How does a binder grip a protein surface that mixes greasy side chains, backbone groups in need of hydrogen bonds, and positive charge? That is the problem posed by protein rep from Enterobacteriaceae, at a site formed by β-strands and a nearby loop. The binder is a nanobody (VHH). All structures and outcomes here are model predictions, and none has been checked by experiment.

The target, possibly one domain of the full protein: PDARWMFLTLTVRNCAIGELGEILNRMNAAFQRLKDRKEFRPVQGWIRTTEVTRSSDGSAHPHFHTLMMVPPSMLSGDGYVKHARWVELWRECLRVSYDPNVDVQAVKPRKP

The starting nanobody: QVQLVESGGGLVQPGGSLRLSCAASGFTFSSYDMTWVRQAPGKGPEWIATILTDPRTIYDDSTKGRFTISRDNAKNTLYLQMTSLKPEDTALYYCAKLDFKKGFDTNFASDYRGPGTQVTVSS

Predicted complex (target, then binder):
């Protein structure tokens, strides 16, 4: 078991509820572009959950939670990606002019 | 053909416990990572936990410490032990067979999952 594990949370800014379908389609397209980026290529597998939260004003805040299986080099080697680089990658893939929120955390699987 | 059948759901009081089971057939159970997902009414699916073939476990933070995923390869059965249940745990719970190489989107993945078992936490 040489694999390592990371959570990656990818967001967009709040949108009107009527825009949500289009925004989710754009996020899905952006995620496909992200998977093709060289920084993502070492990722060996992933589980993605789409979550949408609602603000009191009725707007929606969609985001992806992704559990990634990665080589050790993505945590502390040639494949390491700094938080700021994740933000830049996601912004480029979304094709937006603002910096979207991104969270990235290493995960330690529990022993049985 | 892959089949997964969940059981063990039911009505339980807050603070209570339940043990969910997922009986697997149609594939070599021990060769696949497995996951639990839940879906509350009016909400999207939520990943809960994954158990690997070696068989380490990974949990979503919201249920960490309260839920335990396990497997019995001899019985082709996946388990979710839930404790300290809260009303917000009310949901349809289902298991899924994972293929990490393809990726798994809990919101659009209908392949290789069961129909689910209802858990209702209410006083």
């Amino acid at each position: 078991p040489d694999a390592r594990w990371m959570f990656l949370t990818l967001t967009v800014r709040n949108c009107a509820i009527g825009e949500l379908g289009e925004i989710l389609n754009r996020m899905n397209a952006a995620f496909q572009r992200l998977k093709d980026r060289k920084e993502f290529r070492p990722v060996q597998g992933w589980i993605r959950t789409t979550e949408v939260t609602r603000s009191s004003d009725g707007s929606a805040h969609p985001h992806f939670h992704t559990l990634m299986m990665v080589p050790p080099s993505m945590l502390s080697g040639d494949g390491y990606v700094k938080h700021a680089r994740w933000v830049e990658l996601w912004r480029e893939c979304l094709r937006v002019s603002y910096d979207p929120n991104v969270d990235v955390q290493a995960v330690k699987p529990r022993k049985p | 053909q892959v089949q997964l059948v969940e059981s063990g759901g039911g009505l339980v009081q807050p603070g209570g416990s339940l043990r969910l089971s997922c009986a697997a057939s149609g594939f070599t159970f021990s060769s696949y990572d497995m996951t639990w997902v839940r879906q509350a009414p009016g909400k999207g699916p939520e990943w809960i936990a994954t158990i690997l073939t070696d068989p380490r476990t990974i949990y979503d933070d919201s249920t960490k410490g309260r839920f335990t995923i396990s497997r019995d390869n001899a019985k082709n059965t996946l388990y979710l032990q839930m404790t300290s249940l809260k009303p917000e745990d009310t949901a349809l719970y289902y298991c899924a067979k994972l293929d990490f190489k393809k990726g798994f989107d809990t919101n659009f993945a209908s392949d290789y999952r069961g129909p689910g078992t209802q858990v209702t936490v209410s006083s």

Numbering runs sequentially along each chain, with no antibody scheme. At the start, the binder's CDR3 loop lies along target residues Gly45 to Thr50, its CDR2 loop meets target Trp5 and the loop around Pro109, and its framework Trp47 rests on target Phe7 and Leu67. Every mutation is in the binder. Each design is made from, and compared with, the best one so far, called the reference.

What does Gly103Trp + Asn107Asp do in CDR3?

Result: The pair is disfavored by the calculation. In the reference, Gly103 grazes target Trp46, while Asn107 lies against target Thr50 and hydrogen-bonds to its backbone. The mutant cannot be placed reliably, so added bulk and added charge both remain possible causes.

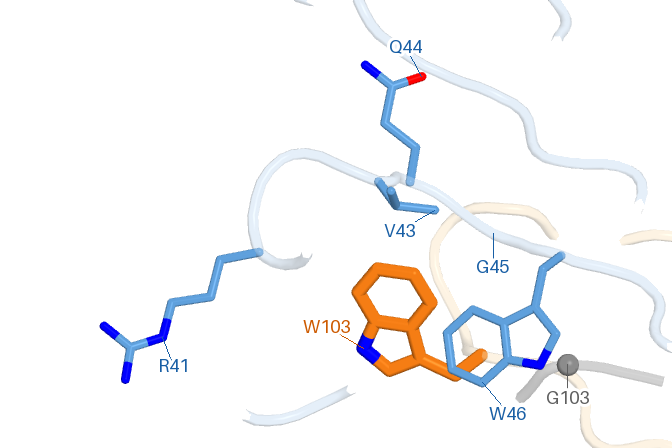
Gly103Trp near target Arg41 and Val43 to Trp46, with the old residue gray, the new side chain orange and target residues blue. Only one of the repeated predictions is pictured each time, with dashes for its possible hydrogen bonds; the discussion ignores those that don't recur across predictions.

What if the pair is Thr106Gly + Asn107Asp?

Result: This design ranks worse. Thr106 normally pairs its backbone with that of target Arg48 and hydrogen-bonds to target Thr49. Glycine may loosen this stretch, but there is no trustworthy pose to inspect, and Asn107Asp could also be responsible.

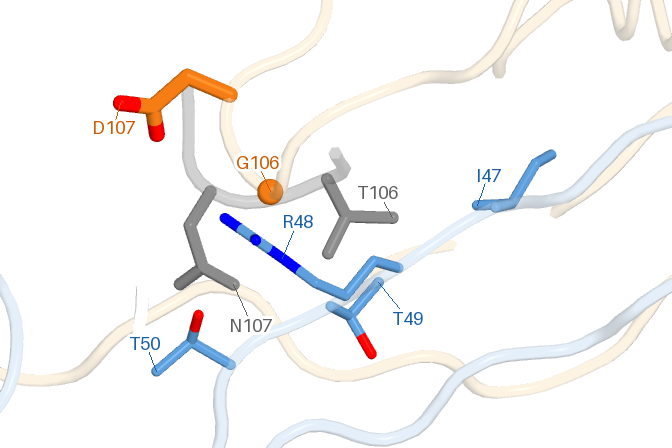
Thr106Gly + Asn107Asp beside target Ile47, Arg48, Thr49 and Thr50.

How does Pro55Gly fare in CDR2?

Result: It is a predicted gain and becomes the reference. Proline rests against target Pro112, which glycine only brushes, and elsewhere binder Phe100 picks up contact with target Met69. Removing the rigid ring may let the binder settle more comfortably.

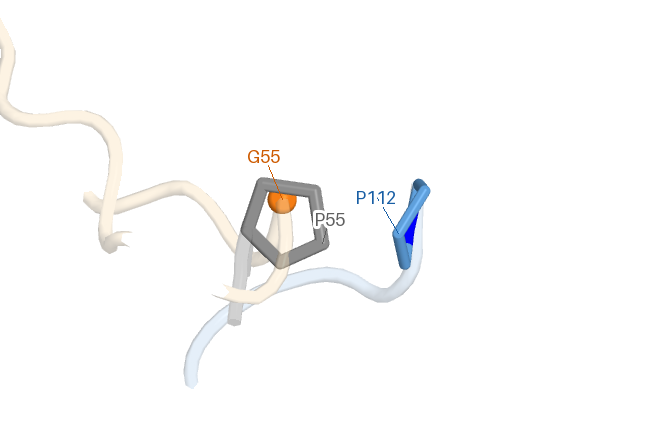
Pro55Gly beside target Pro112.

Does Ala109Leu in CDR3 make a difference?

Result: The design ranks better, so the reference now carries Pro55Gly + Ala109Leu. Neither alanine nor leucine touches the target consistently, and binder Asn107 loses a hydrogen bond to target Thr50. The contacts do not explain the gain.

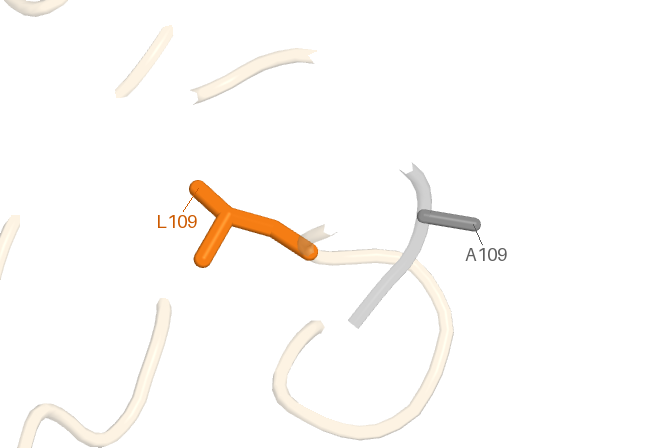
Ala109Leu, with no target residue near enough to draw.

What happens with Gly103Leu + Asp105Glu?

Result: The predicted loss is large. Gly103 sits at the edge of target Trp46, and Asp105 forms a salt bridge with target Arg48. Leucine adds bulk and glutamate carries the same charge farther out. Either could disturb the loop, but the mutant's placement is too uncertain to tell.

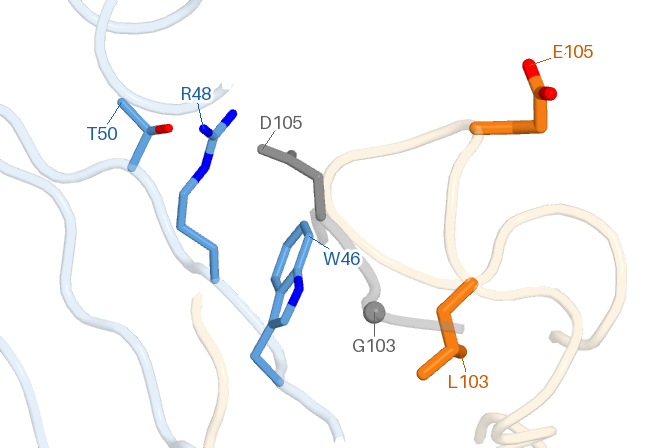
Gly103Leu + Asp105Glu laid onto the reference pose, with target Trp46, Arg48 and Thr50.

How does CDR2 respond to Ile58Phe + Tyr59Lys?

Result: By the model, this design is less likely to bind. Phenylalanine keeps isoleucine's contacts with target Trp5, Leu67 and Pro109. Lysine, however, puts a positive charge beside target Arg110, where tyrosine had rested, and binder Trp47 loses contact with target Ile47, Thr49 and Leu67. Repulsion or altered packing may outweigh the hydrogen bonds that CDR3 gains to target Thr49 and Thr50.

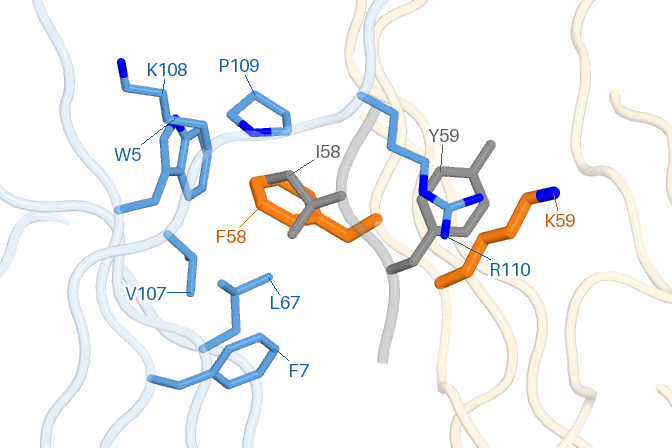
Ile58Phe + Tyr59Lys among target Trp5, Phe7, Leu67, Pro109 and Arg110.

And Arg56Ile + Tyr59Leu, which brings in two aliphatic side chains?

Result: The calculation disfavors it. Isoleucine touches target Pro109 as arginine does, but leucine hardly reaches target Arg110. A flat ring may suit that arginine better, though the two mutations cannot be separated. Binder Asn107 regains its hydrogen bond to target Thr50 without rescuing the design.

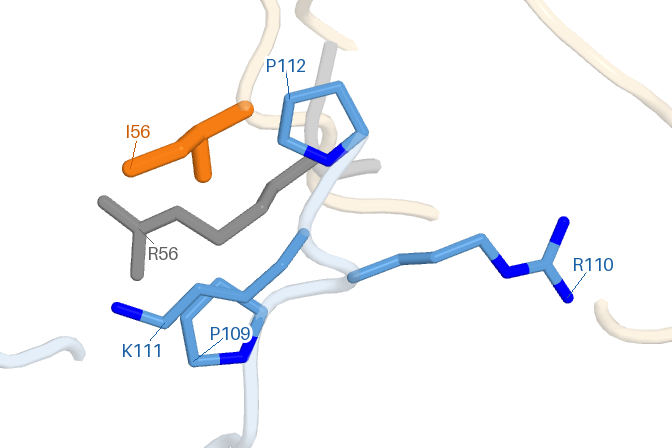
Arg56Ile beside target Pro109, Arg110, Lys111 and Pro112.

What comes of Tyr59Glu + Thr106Asn?

Result: It ranks far worse. Glutamate forms a salt bridge with target Arg110, but asparagine loses threonine's hydrogen bonds to the backbone of target Arg48. Binder Phe100 also leaves target Leu67. An attractive charge pair apparently cannot make up for what is lost along the strand.

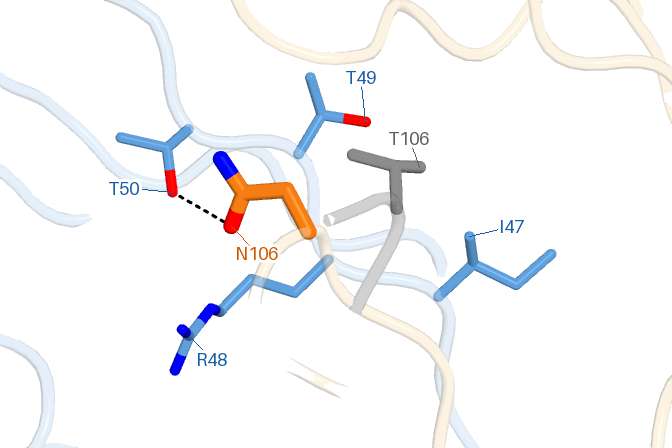
Thr106Asn beside target Ile47 to Thr50.

What does Arg56Gln do on its own?

Result: It gives a predicted loss. Glutamine still lies against target Pro109, so the contacts offer no clear reason. Arginine's reach or its charged guanidinium group may contribute something that glutamine lacks.

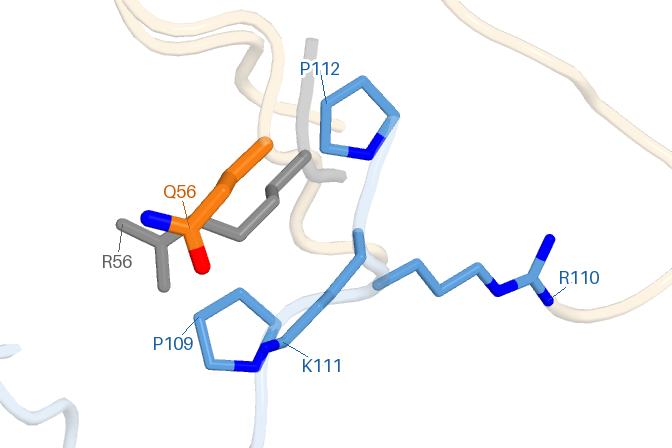
Arg56Gln beside the target loop from Pro109 to Pro112.

What if Phe104Gly removes a ring from CDR3?

Result: The design is much less likely to bind, by the model. Phe104 pairs its backbone with target Trp46 and Arg48, whereas glycine only skims Trp46. Binder Phe100 loses its own backbone bond to target Trp46 as well. A side chain here probably helps hold the loop in a shape suited to pairing.

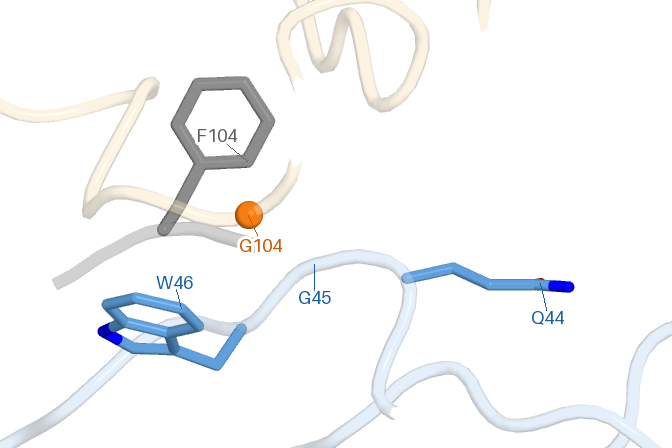
Phe104Gly near target Gln44, Gly45 and Trp46, with the old binder laid onto the new pose.

What about adjacent glycines, Phe104Gly + Asp105Gly?

Result: This ranks worse than the reference. The binder shifts, giving up these residues' backbone pairing and salt bridge. Gly104 and Gly105 now bond to the backbones of target Arg41 and Val43, and binder Thr106 pairs with target Trp46. The alternative alignment may explain why the loss is milder than with Phe104Gly alone.

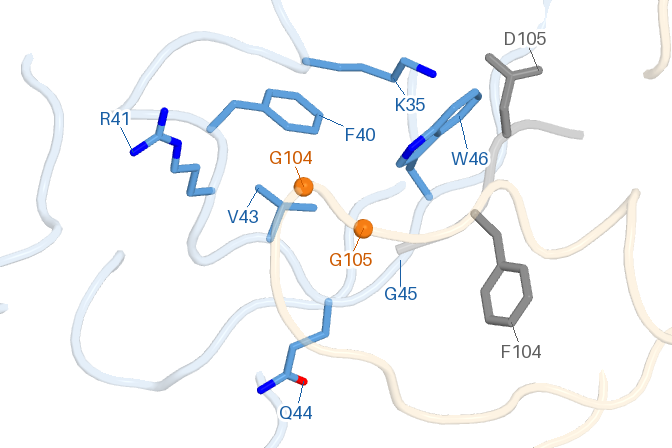
Phe104Gly + Asp105Gly near target Arg41, Val43 and Trp46, with the old binder laid onto the new pose.

How does Phe104Leu compare?

Result: It ranks about level with the reference, which stays in place. Leucine preserves the backbone bonds to target Trp46 and Arg48 and leans on target Ile47, while binder Leu98 and Phe100 lose contact with target Ile47 and Met69, respectively. The pairing therefore seems not to require an aromatic ring.

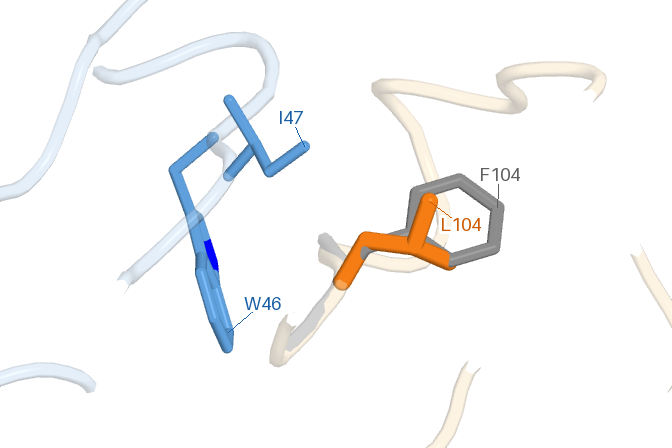
Phe104Leu beside target Trp46 and Ile47.

What follows when Asp105Leu swaps an acid for a hydrocarbon?

Result: The calculation strongly disfavors it. The salt bridge to target Arg48 disappears, and leucine makes only glancing contact with target Lys35 and Trp46. Backbone bonds from binder Phe100 to target Trp46 and from binder Phe104 to target Arg48 go too, suggesting that aspartate helps anchor its neighbors.

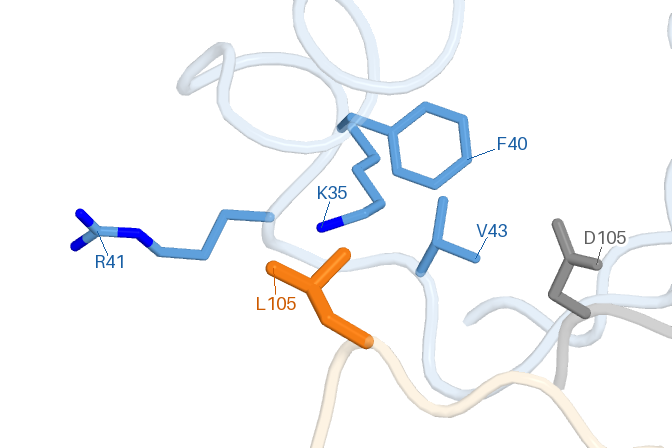
Asp105Leu near target Lys35, Phe40, Arg41 and Val43, with the old binder laid onto the new pose.

Where does Thr106Phe rank?

Result: It ranks far worse. Phenylalanine keeps the backbone pairing with target Arg48 and touches target Thr49, but lacks the hydroxyl for threonine's additional bond to the Arg48 backbone. Binder Trp47 also loses its hold on target Ile47 and Thr49. Both the missing hydroxyl and the ring's bulk may count.

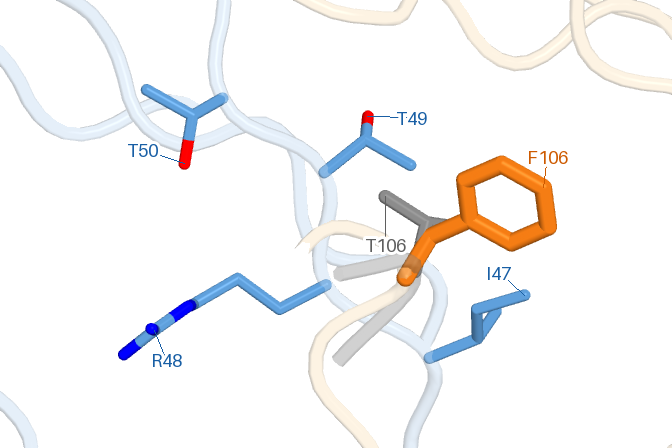
Thr106Phe alongside target Ile47, Arg48, Thr49 and Thr50.

What is the effect of Asp105Gln, which is polar but neutral?

Result: A large loss is predicted. Glutamine lies against target Trp46 and Arg48 and hydrogen-bonds to the arginine, but cannot form a salt bridge. Taken with Asp105Leu, this suggests that negative charge matters more here than added contact.

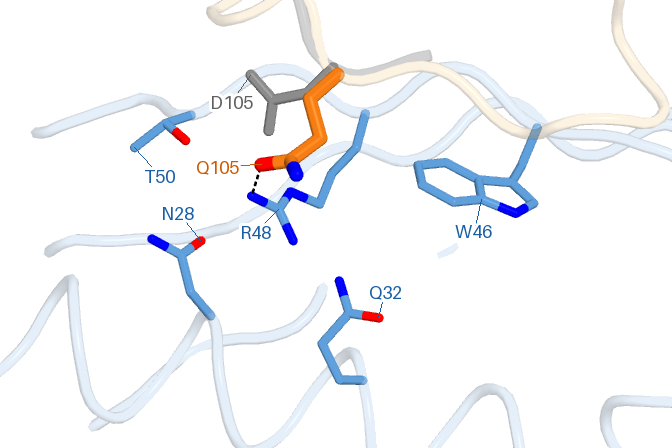
Asp105Gln among target Asn28, Gln32, Trp46, Arg48 and Thr50.

How does Phe104Gly + Leu109Asn fare?

Result: Binding is far less likely, by the model. Gly104 keeps the backbone bond to target Arg48 but loses the one to target Trp46, and binder position 109 still makes no lasting target contact. Phe104Gly alone already causes a large loss, so asparagine's share is unknown.

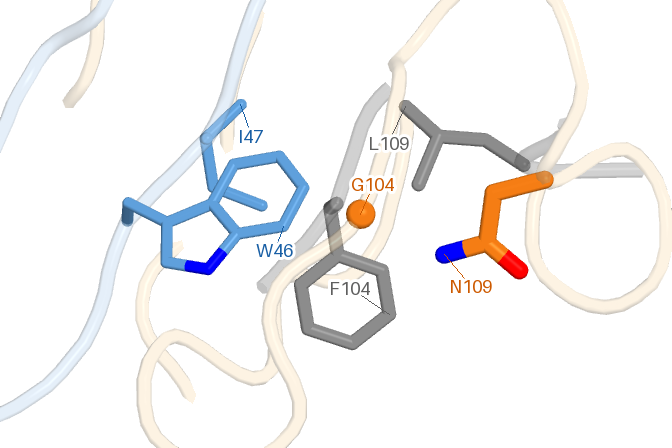
Phe104Gly + Leu109Asn with target Trp46 and Ile47.

What do the chemically similar swaps Arg56Lys + Tyr59Phe bring?

Result: They bring a predicted loss. Lysine still meets target Pro109, and phenylalanine still meets target Arg110, leaving the result unexplained by contacts. Keeping a positive charge and an aromatic ring is apparently not enough.

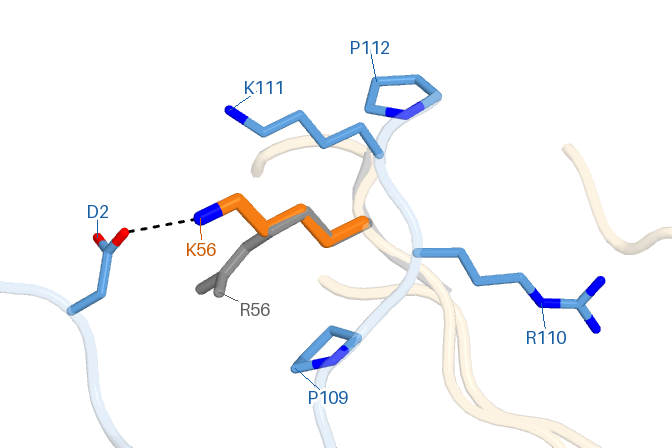
Arg56Lys near target Asp2 and Pro109 to Pro112.

What happens when Asp54His + Phe104Tyr changes both CDR2 and CDR3?

Result: The design is strongly favored by the calculation and becomes the reference. Tyrosine retains the backbone bonds to target Trp46 and Arg48 and rests on target Ile47. Binder Phe100 moves its backbone bond from target Trp46 to Gly45, binder Lys102 takes up pairing with that Trp46, and binder Leu52 reaches target Pro109. Asp54 had only grazed target Pro112, and histidine has no persistent contact. The longer run of backbone pairing is a plausible cause, but neither mutation is tested alone.

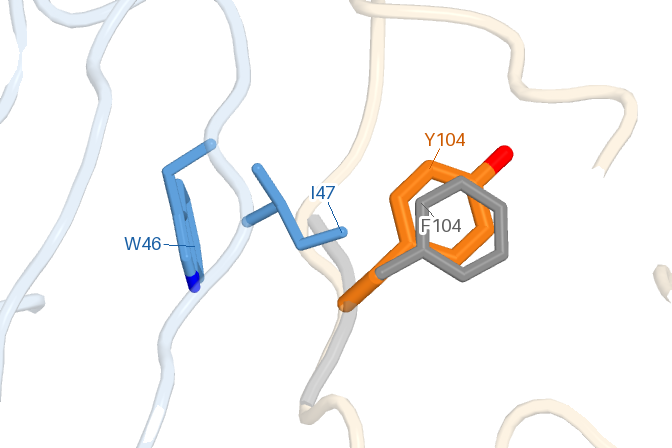
Phe104Tyr beside target Trp46 and Ile47.

What does Tyr59Val + Leu98His do to this reference?

Result: It produces a large predicted loss. Valine gives up tyrosine's contact with target Arg110. Histidine presses on target Ile47, which leucine only brushes, while binder Tyr104 loses its contact there. The damage could come from CDR2, from competition around target Ile47, or from both.

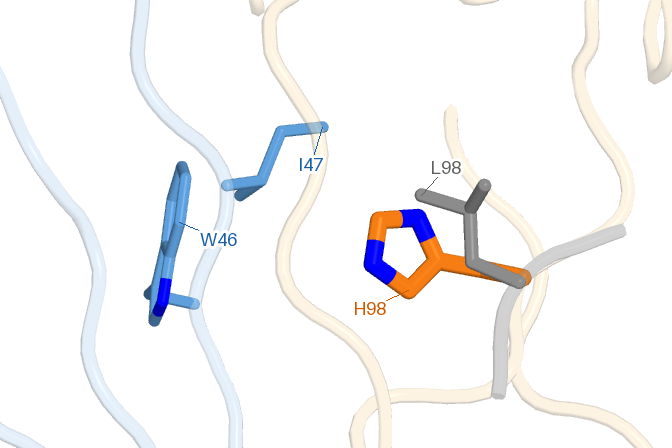
Leu98His beside target Trp46 and Ile47.

Which design ranks best overall?

It carries Asp54His + Pro55Gly + Phe104Tyr + Ala109Leu, ranks far better than the start, and has a confidently predicted interface.

Its sequence: QVQLVESGGGLVQPGGSLRLSCAASGFTFSSYDMTWVRQAPGKGPEWIATILTHGRTIYDDSTKGRFTISRDNAKNTLYLQMTSLKPEDTALYYCAKLDFKKGYDTNFLSDYRGPGTQVTVSS

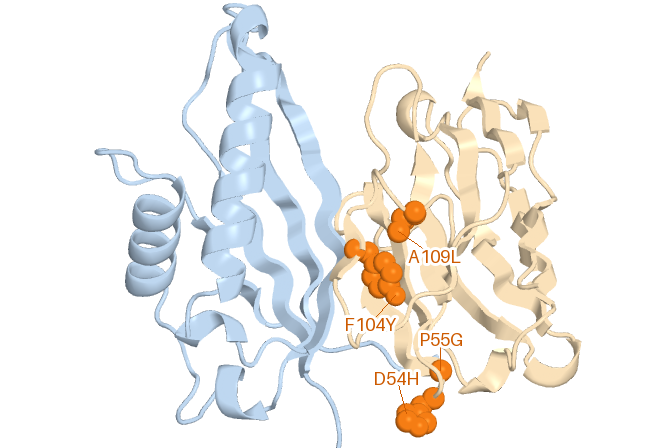
The final complex, with the target pale blue, the binder pale orange and side chains that differ from the start as orange spheres.

What does this target want from a binder?

The predictions favor a CDR3 that pairs its backbone with target Gly45, Trp46 and Arg48, through binder positions 100, 102, 104 and 106. Position 104 wants a substantial side chain: phenylalanine and leucine rank alike, and tyrosine appears, together with His54, in the best design. Aspartate is preferred at 105, opposite target Arg48, and threonine at 106, where a small hydroxyl-bearing side chain can reach the target backbone.

Around this strand, binder Trp47, Leu52, Ile58 and Phe100 cover the hydrophobic surface that includes target Trp5, Phe7, Ile47, Leu67 and Met69. Along the target loop, binder Thr57 pairs with the backbone of target Arg110, and the model favors binder Gly55, Arg56 and Tyr59, although Tyr59 is only ever changed alongside another residue. Leucine is favored over alanine at binder position 109, despite making no steady contact.

The predictions argue against glycine at binder position 104, a neutral residue at 105 and a bulky ring at 106. Paired mutations also suggest caution with bulk at 103, aspartate at 107 and positive charge facing target Arg110. A new salt bridge or hydrogen bond is not enough to make a design favored when the surrounding backbone pairing or packing is lost.